Interviewer: What is the target, and where does the binder sit on it?

Designer: It is a RusA family crossover junction endodeoxyribonuclease from Clostridioides difficile. The site is mainly a strand and a neighbouring helical face, with some loop residues at the margins. The structures here are modelled and nothing is measured, so every effect on binding is a prediction.

Interviewer: The target sequence is: MKVNFVIDGEPVGKERPRFNLATKRTYTPNKTKSYEELIKWLYQSKVKHYFEGYIKMTLRCYYSIAKSNSKKVKEQKRNNVLRPSKKPDIDNVVKIIADSLNEIAYKDDTQIVEVVASKHFSDEPRVEVILEDIS

The starting design, a 70-residue minibinder, is: MTRRERVRRGLERHVARTLRSFRRRGLRVRVDRARAFELRDGFGRPIALVAVLALVDGEPRARYAEDPLN

Predicted starting complex, target first:
């Protein structure tokens, strides 16, 4: 079984909980919570498949091209000559997506035994996700 | 205007922008549903996450925006 979906927007990564000195509590930044809610909603509404076995996850992460870049740099980014060496780190993007789908696409993300992830630039920033049963 | 009304109008704008954006690029789009999520940011301030689910050339896709509520 193989499913795919796309999350539009700049890639978001799992961030460490931060400490709020005023409340003396840890918290998760809003950007992370919003992205997690979106992923859950998309999957529960449109994909719905539940994986019971071993899973391969493939991510293609597309980062925005700055409008201020020269024409030459923009072309190099569109053609994958230049790749994004910037935050969020690719492992954190994998983590936020995998965590968001616990008890939704699978019981536990420990079922994910293979990961392929790549960073690219695009005029259409997004994350393309593929989940595949490899049991 | 009430918070609920602001959220509803923001969602309507987001749906319209999403359709226009995909159609302008010649993509086949079918909106499945749209929803607003009322969330708190990391400082406790209310925000709305307004989101559209669509099939774009048969592929499930979510597009979203965040609006402050205060």
């Amino acid at each position: 079984m193989k499913v795919n979906f796309v999350i539009d927007g700049e890639p978001v990564g799992k961030e460490r909980p931060r400490f709020n000195l005023a409340t003396k509590r840890t918290y998760t930044p809003n950007k992370t919570k919003s992205y997690e809610e979106l992923i859950k909603w998309l999957y529960q509404s449109k994909v719905k498949h539940y994986f019971e076995g071993y899973i391969k996850m493939t991510l293609r992460c597309y980062y925005s091209i700055a409008k201020s870049n020269s024409k030459k740099v923009k072309e190099q980014k569109r053609n994958n000559v230049l790749r994004p060496s910037k935050k969020p780190d690719i492992d954190n993007v994998v983590k936020i997506i995998a965590d968001s789908l616990n008890e939704i696409a699978y019981k536990d993300d420990t079922q994910i035994v293979e990961v392929v992830a790549s960073k690219h630039f695009s005029d259409e920033p997004r994350v393309e996700v593929i989940l595949e049963d490899i049991s | 205007m009430t918070r609920r009304e602001r959220v509803r109008r923001g969602l309507e704008r987001h749906v319209a922008r999403t359709l226009r954006s995909f159609r302008r690029r010649g993509l086949r789009v079918r909106v499945d549903r749209a929803r607003a999520f009322e969330l708190r940011d990391g400082f406790g301030r209310p925000i709305a996450l307004v989101a559209v689910l669509a099939l774009v050339d048969g592929e499930p896709r979510a597009r979203y925006a965040e609006d402050p509520l205060n």

Binder P60, in the third strand, makes a backbone hydrogen bond with target V6 and rests against target K46. After P60E, does the binder attach better?

Designer: No, it is predicted to attach far less well, and no reliable bound arrangement emerges. Proline restricts the backbone, so it may hold this stretch in shape for pairing with the target strand.

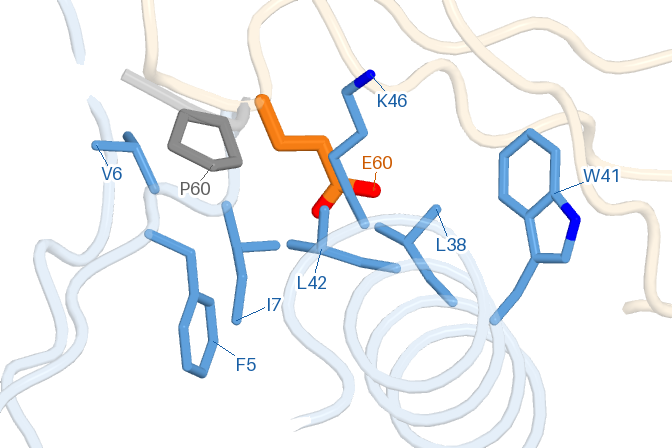
P60E is overlaid on the earlier pose near target V6 and K46, with the old side chain gray, the new one orange and target residues blue. The close-ups each come from a single predicted structure, whose polar contacts are dashed; the discussion ignores those that don't recur across predictions.

Interviewer: Binder Y64, further along that strand, lies against target D8, Y35 and L38. Would you keep Y64K or drop it?

Designer: Drop it; predicted binding suffers badly. The binder cannot be placed with confidence. A slender, charged lysine probably cannot replace a broad ring against the nonpolar surfaces of Y35 and L38.

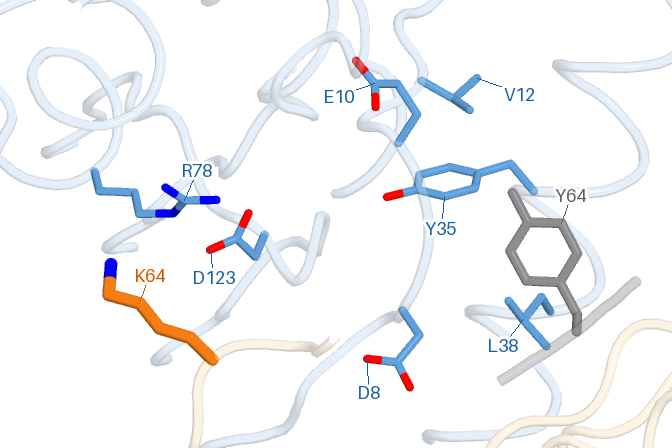
Y64K is overlaid on the earlier pose beside target D8, Y35 and L38.

Interviewer: Binder A51, in the second strand, touches target W41. Would A51R bind better or worse than the running best?

Designer: Far worse, by prediction, with no convincing complex. Alanine lets the binder's sheet lie close to the tryptophan, and there is probably no room for a long, charged arginine.

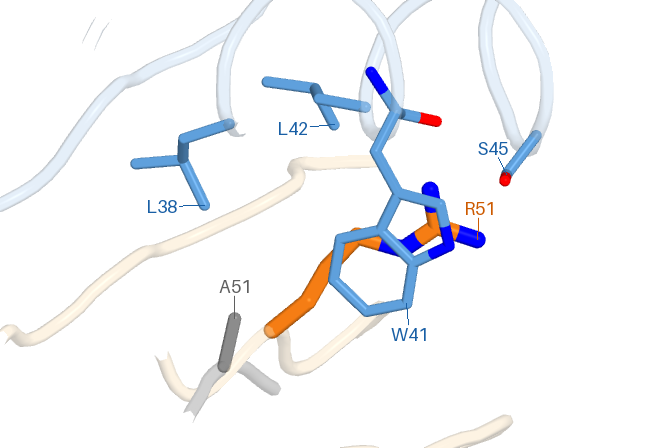
A51R is overlaid on the earlier pose near target L38, W41 and L42.

Interviewer: Binder L53, on the same strand, contacts target W41 and L42. Does L53F improve attachment?

Designer: No, modelled attachment is much weaker, and the binder's position becomes uncertain. Both side chains are hydrophobic, which suggests that the ring's size or shape is the trouble.

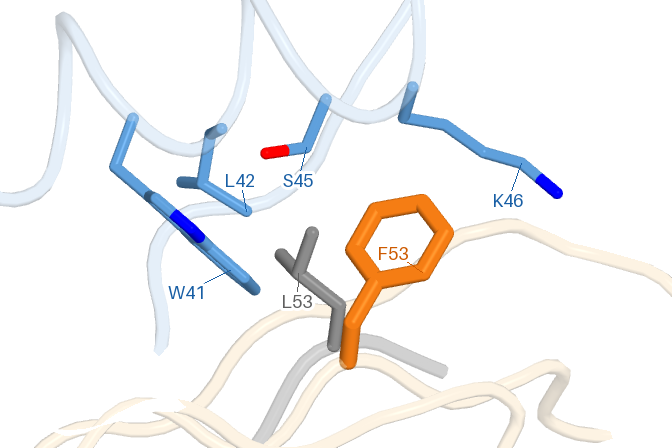
L53F is shown with target W41, L42, S45 and K46.

Interviewer: Back to binder Y64 and its contacts with target D8, Y35 and L38. Keep Y64W or drop it?

Designer: Keep it; predicted binding improves, making this the running best. W64 retains Y35 and L38, reaches target V12 and K31, and hydrogen-bonds to the backbone of D8. The larger ring probably covers this patch more fully while its NH offers a donor. Elsewhere, binder F43 meets target Y27 and binder E66 packs against target S34, while binder L55 leaves target K46.

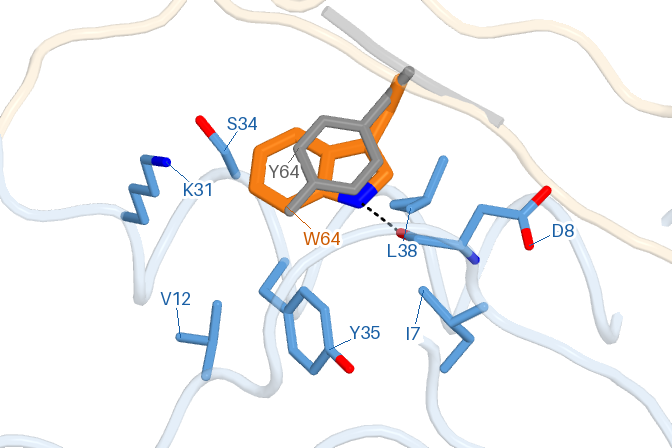
Y64W is shown among target D8, V12, K31, Y35 and L38.

Interviewer: Binder E66, in the third strand, touches target S34 and hydrogen-bonds to it. Would E66N bind better or worse than the running best?

Designer: Worse, as computed. N66 has no lasting contact, perhaps because it is too short to reach the serine. Binder R33 also loses target S45, binder F43 loses target Y27, and the hydrogen bond from binder W64 to target D8 disappears.

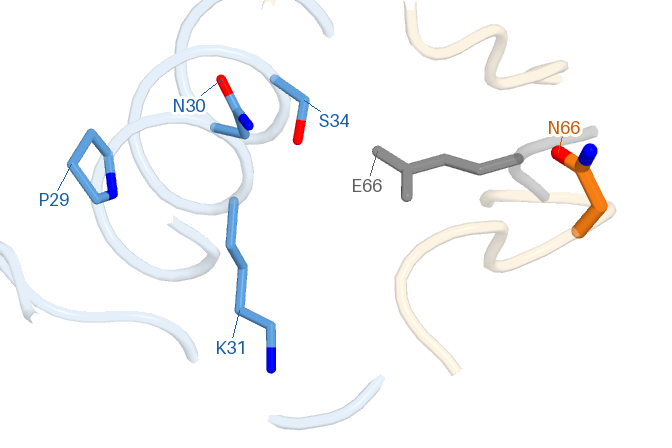
E66N appears beside target K31 and S34.

Interviewer: Binder R35, in the first strand, leans on target W41. Does the binder attach better after R35Y?

Designer: No, it is expected to attach far less well, and it finds no dependable placement. Arginine can bend to lie along a tryptophan ring, a fit that the stiffer tyrosine may be unable to copy.

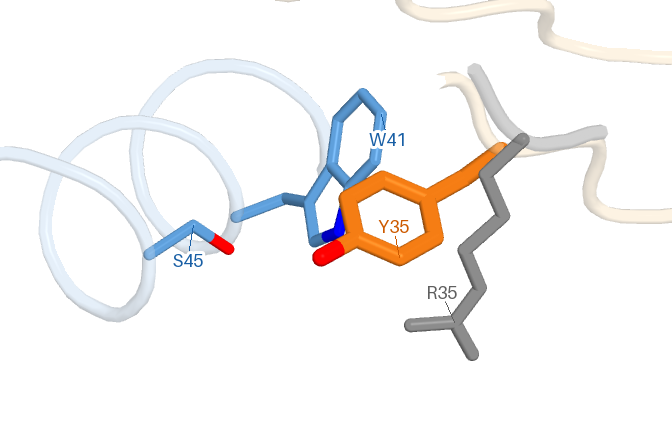
R35Y is overlaid on the earlier pose with target W41 and S45.

Interviewer: Binder V52, in the second strand, only grazes target W41. Would you keep V52T?

Designer: Drop it; computed binding suffers greatly, with no trustworthy pose. So slight a contact does not explain that. Strand side chains alternate sides, so V52 may face the binder's own core, where a hydroxyl could be costly.

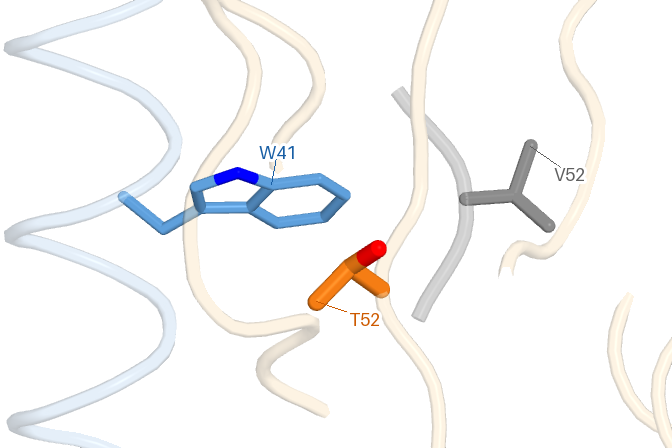
V52T is shown with target W41.

Interviewer: Binder P60 still pairs with the backbone of target V6. Is P60F better or worse than the running best?

Designer: Far worse in the prediction, which leaves the docking unresolved. A charged and an aromatic replacement both fail, supporting the idea that proline's backbone shape matters here.

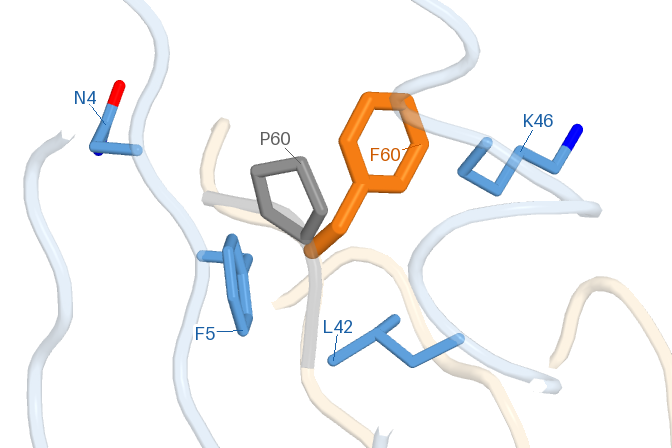
P60F appears near target N4, F5, L42 and K46.

Interviewer: Binder D41, in the first strand, just brushes target P29. Does D41E make the binder attach better?

Designer: No, predicted attachment is much poorer. E41 does reach target Y27 and N30, hydrogen-bonding to N30, and binder L39 and L55 gain target K33 and K46, respectively. But binder R33 and F43 lose target S45 and Y27, and binder W64 loses its bond to target D8. The longer side chain may gain local contacts by disturbing the wider fit.

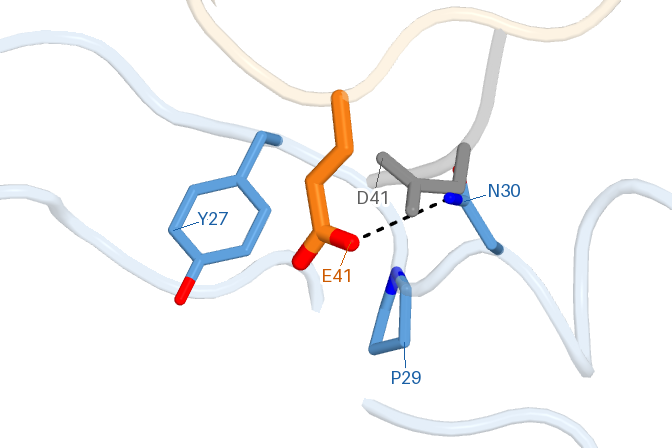
D41E is shown with target Y27, P29 and N30.

Interviewer: Binder P68, late in the third strand, has no consistent contact with the target. Keep P68S or drop it?

Designer: Keep it; modelled binding improves, and it joins Y64W in the running best. S68 makes no steady contact either, though binder L55 regains target K46. That contact also appears with D41E, so it hardly explains the gain. Removing proline might let the strand's end relax.

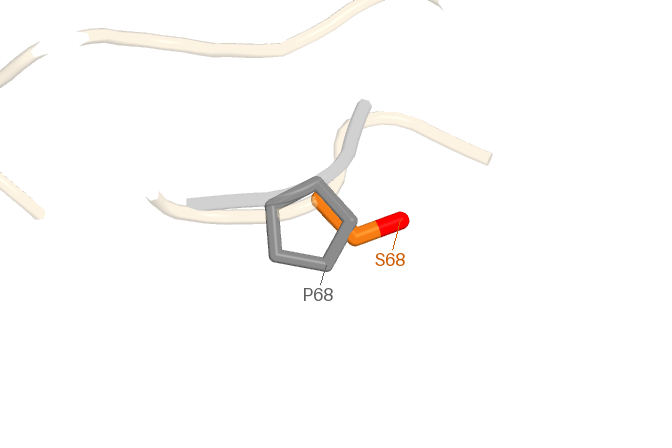
P68S is shown with no target residue close enough to draw.

Interviewer: Binder R25, in the first helix, touches target E124 and forms a salt bridge with it. Would R25G bind better or worse?

Designer: Worse than the running best, by prediction. G25 keeps no stable contact. Losing the charge pair is the likely cost, and glycine may also loosen the helix.

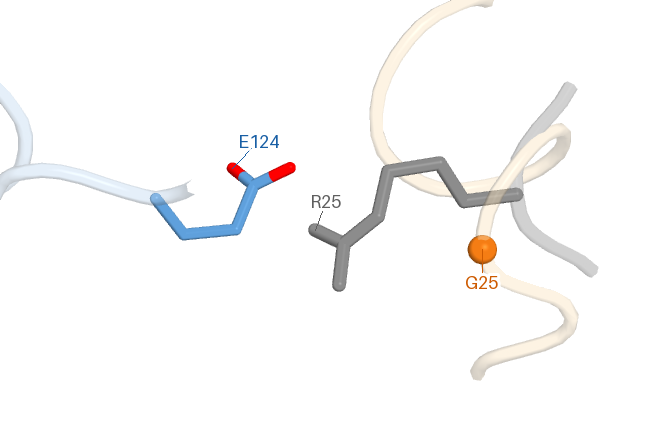
R25G appears with target E124.

Interviewer: Binder L53 still sits against target W41 and L42. Is attachment better after L53Y?

Designer: No, it is computed to be far weaker, without a well-defined complex. Tyrosine and phenylalanine fare alike, suggesting that this space suits a branched leucine and cannot easily take a ring.

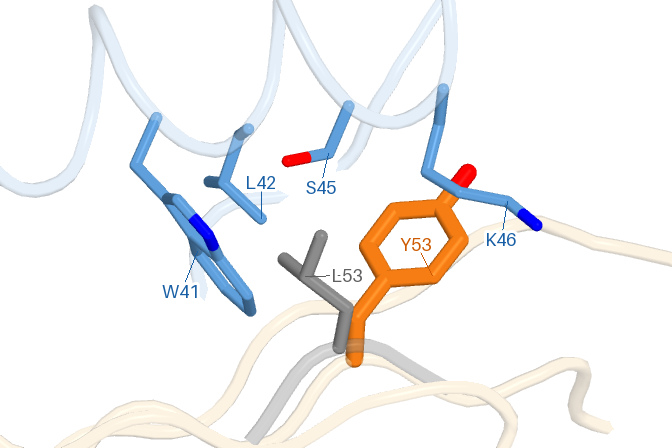
L53Y is shown beside target W41, L42, S45 and K46.

Interviewer: Binder E66 now touches target K31 and S34, with its hydrogen bond to S34 intact. Would you keep E66T?

Designer: Drop it; expected binding falls sharply, and the binder has no clear seat on the target. Like asparagine, threonine may be too short to reach S34, although that alone does not explain the larger loss.

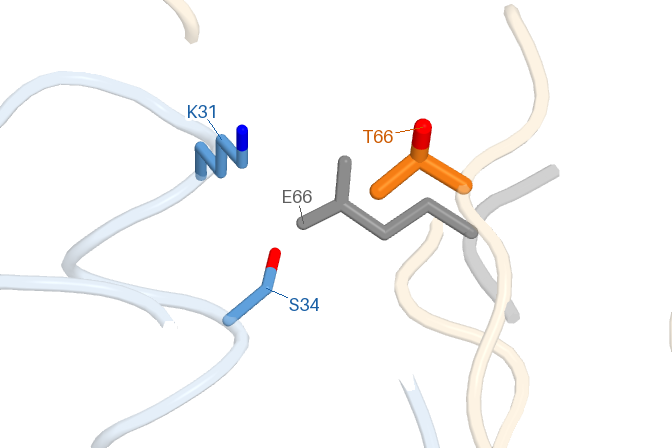
E66T is shown with target K31 and S34.

Interviewer: Binder R63, in the third strand, lies against target D8 and forms salt bridges with both D8 and target E124. Would R63I bind better or worse than the running best?

Designer: Better, in the prediction, so it is carried forward with Y64W+P68S. I63 still touches D8, but both salt bridges go. Binder F37 and L49 also lose target E37, and binder G42 loses a backbone hydrogen bond with target T28. The contacts do not account for the gain. Isoleucine favors strand geometry, so it may steady the segment that pairs with the target.

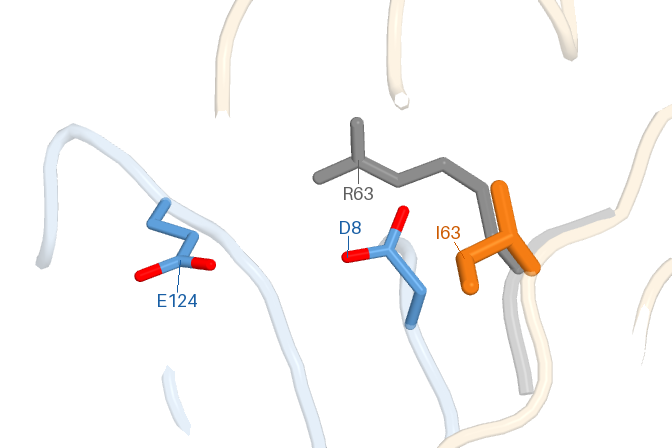
R63I appears beside target D8 and E124.

Interviewer: In that design, binder E66 rests on target K31 and hydrogen-bonds to target S34. Does the binder attach better after E66H?

Designer: Yes, it is predicted to attach better, and this becomes the running best. H66 keeps the hydrogen bond and lies against both K31 and S34. Binder L39 shifts from target S34 to K33, and binder R45 meets target Y27. Histidine seems to combine enough reach for the bond with a flat surface for packing.

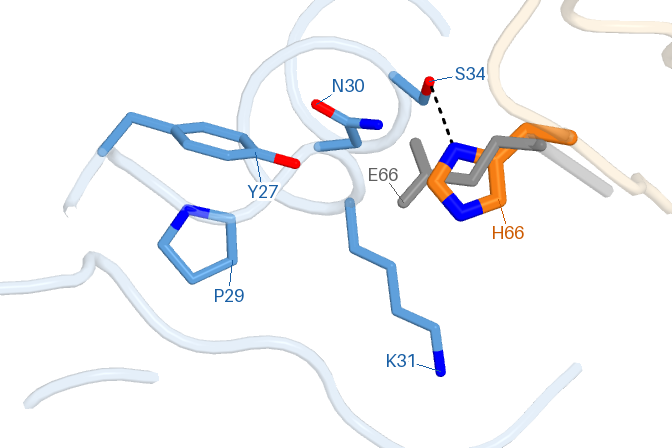
E66H is shown with target Y27, K31 and S34.

Interviewer: With binder H66 touching target K31 and S34 and bonded to the serine, would you keep H66L or drop it?

Designer: Drop it; predicted binding suffers heavily. L66 touches only K31, and its side chain cannot hydrogen-bond. Binder L39 trades target K33 and E37 for S34, which binder L49 loses, while binder D41 and L55 gain target N30 and K46. The missing bond to S34 is a plausible cause, since the two best residues here, histidine and glutamate, both make it.

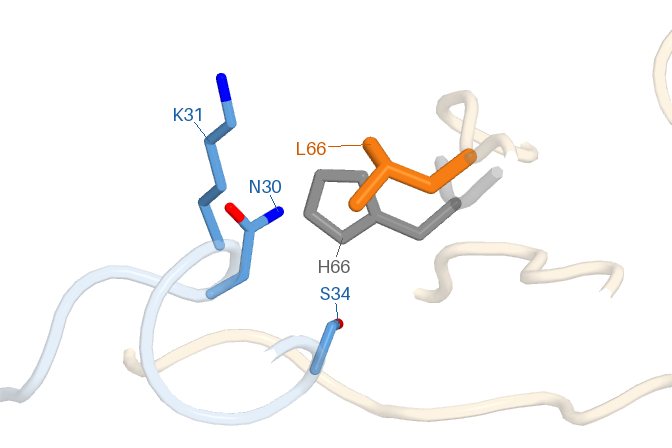
H66L appears near target N30, K31 and S34.

Interviewer: Which design is best overall?

Designer: The one carrying R63I+Y64W+E66H+P68S. It is predicted to bind far better than the start, and its interface is modelled with confidence. Its sequence is: MTRRERVRRGLERHVARTLRSFRRRGLRVRVDRARAFELRDGFGRPIALVAVLALVDGEPRAIWAHDSLN

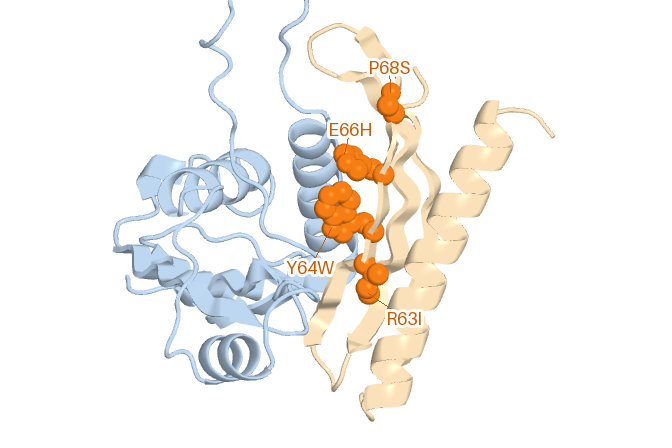
The whole final complex shows the target in pale blue and the binder in pale orange, with side chains that differ from the start as orange spheres.

Interviewer: What does this target want from a binder?

Designer: The predictions favor a strand that pairs with the backbone of target V6 and D8, here through binder P60 and A62. Along it, they prefer proline at 60, isoleucine over arginine at 63, and tryptophan at 64 to cover target V12, Y35 and L38 while bonding to D8. Binder position 66 does best with histidine, which packs against target K31 and hydrogen-bonds to S34. Serine is preferred to proline at 68, away from the contacts.

Around target W41 and L42, they favor a close fit from the binder: small A51, branched L53 and flexible R35, with nonpolar V52 alongside. At the margins, they favor keeping binder R25 for its salt bridge to target E124, and the shorter aspartate at binder position 41. They argue against rings at binder positions 35 and 53, a long charged side chain at 51 or 64, replacing P60, and short or purely nonpolar side chains at 66.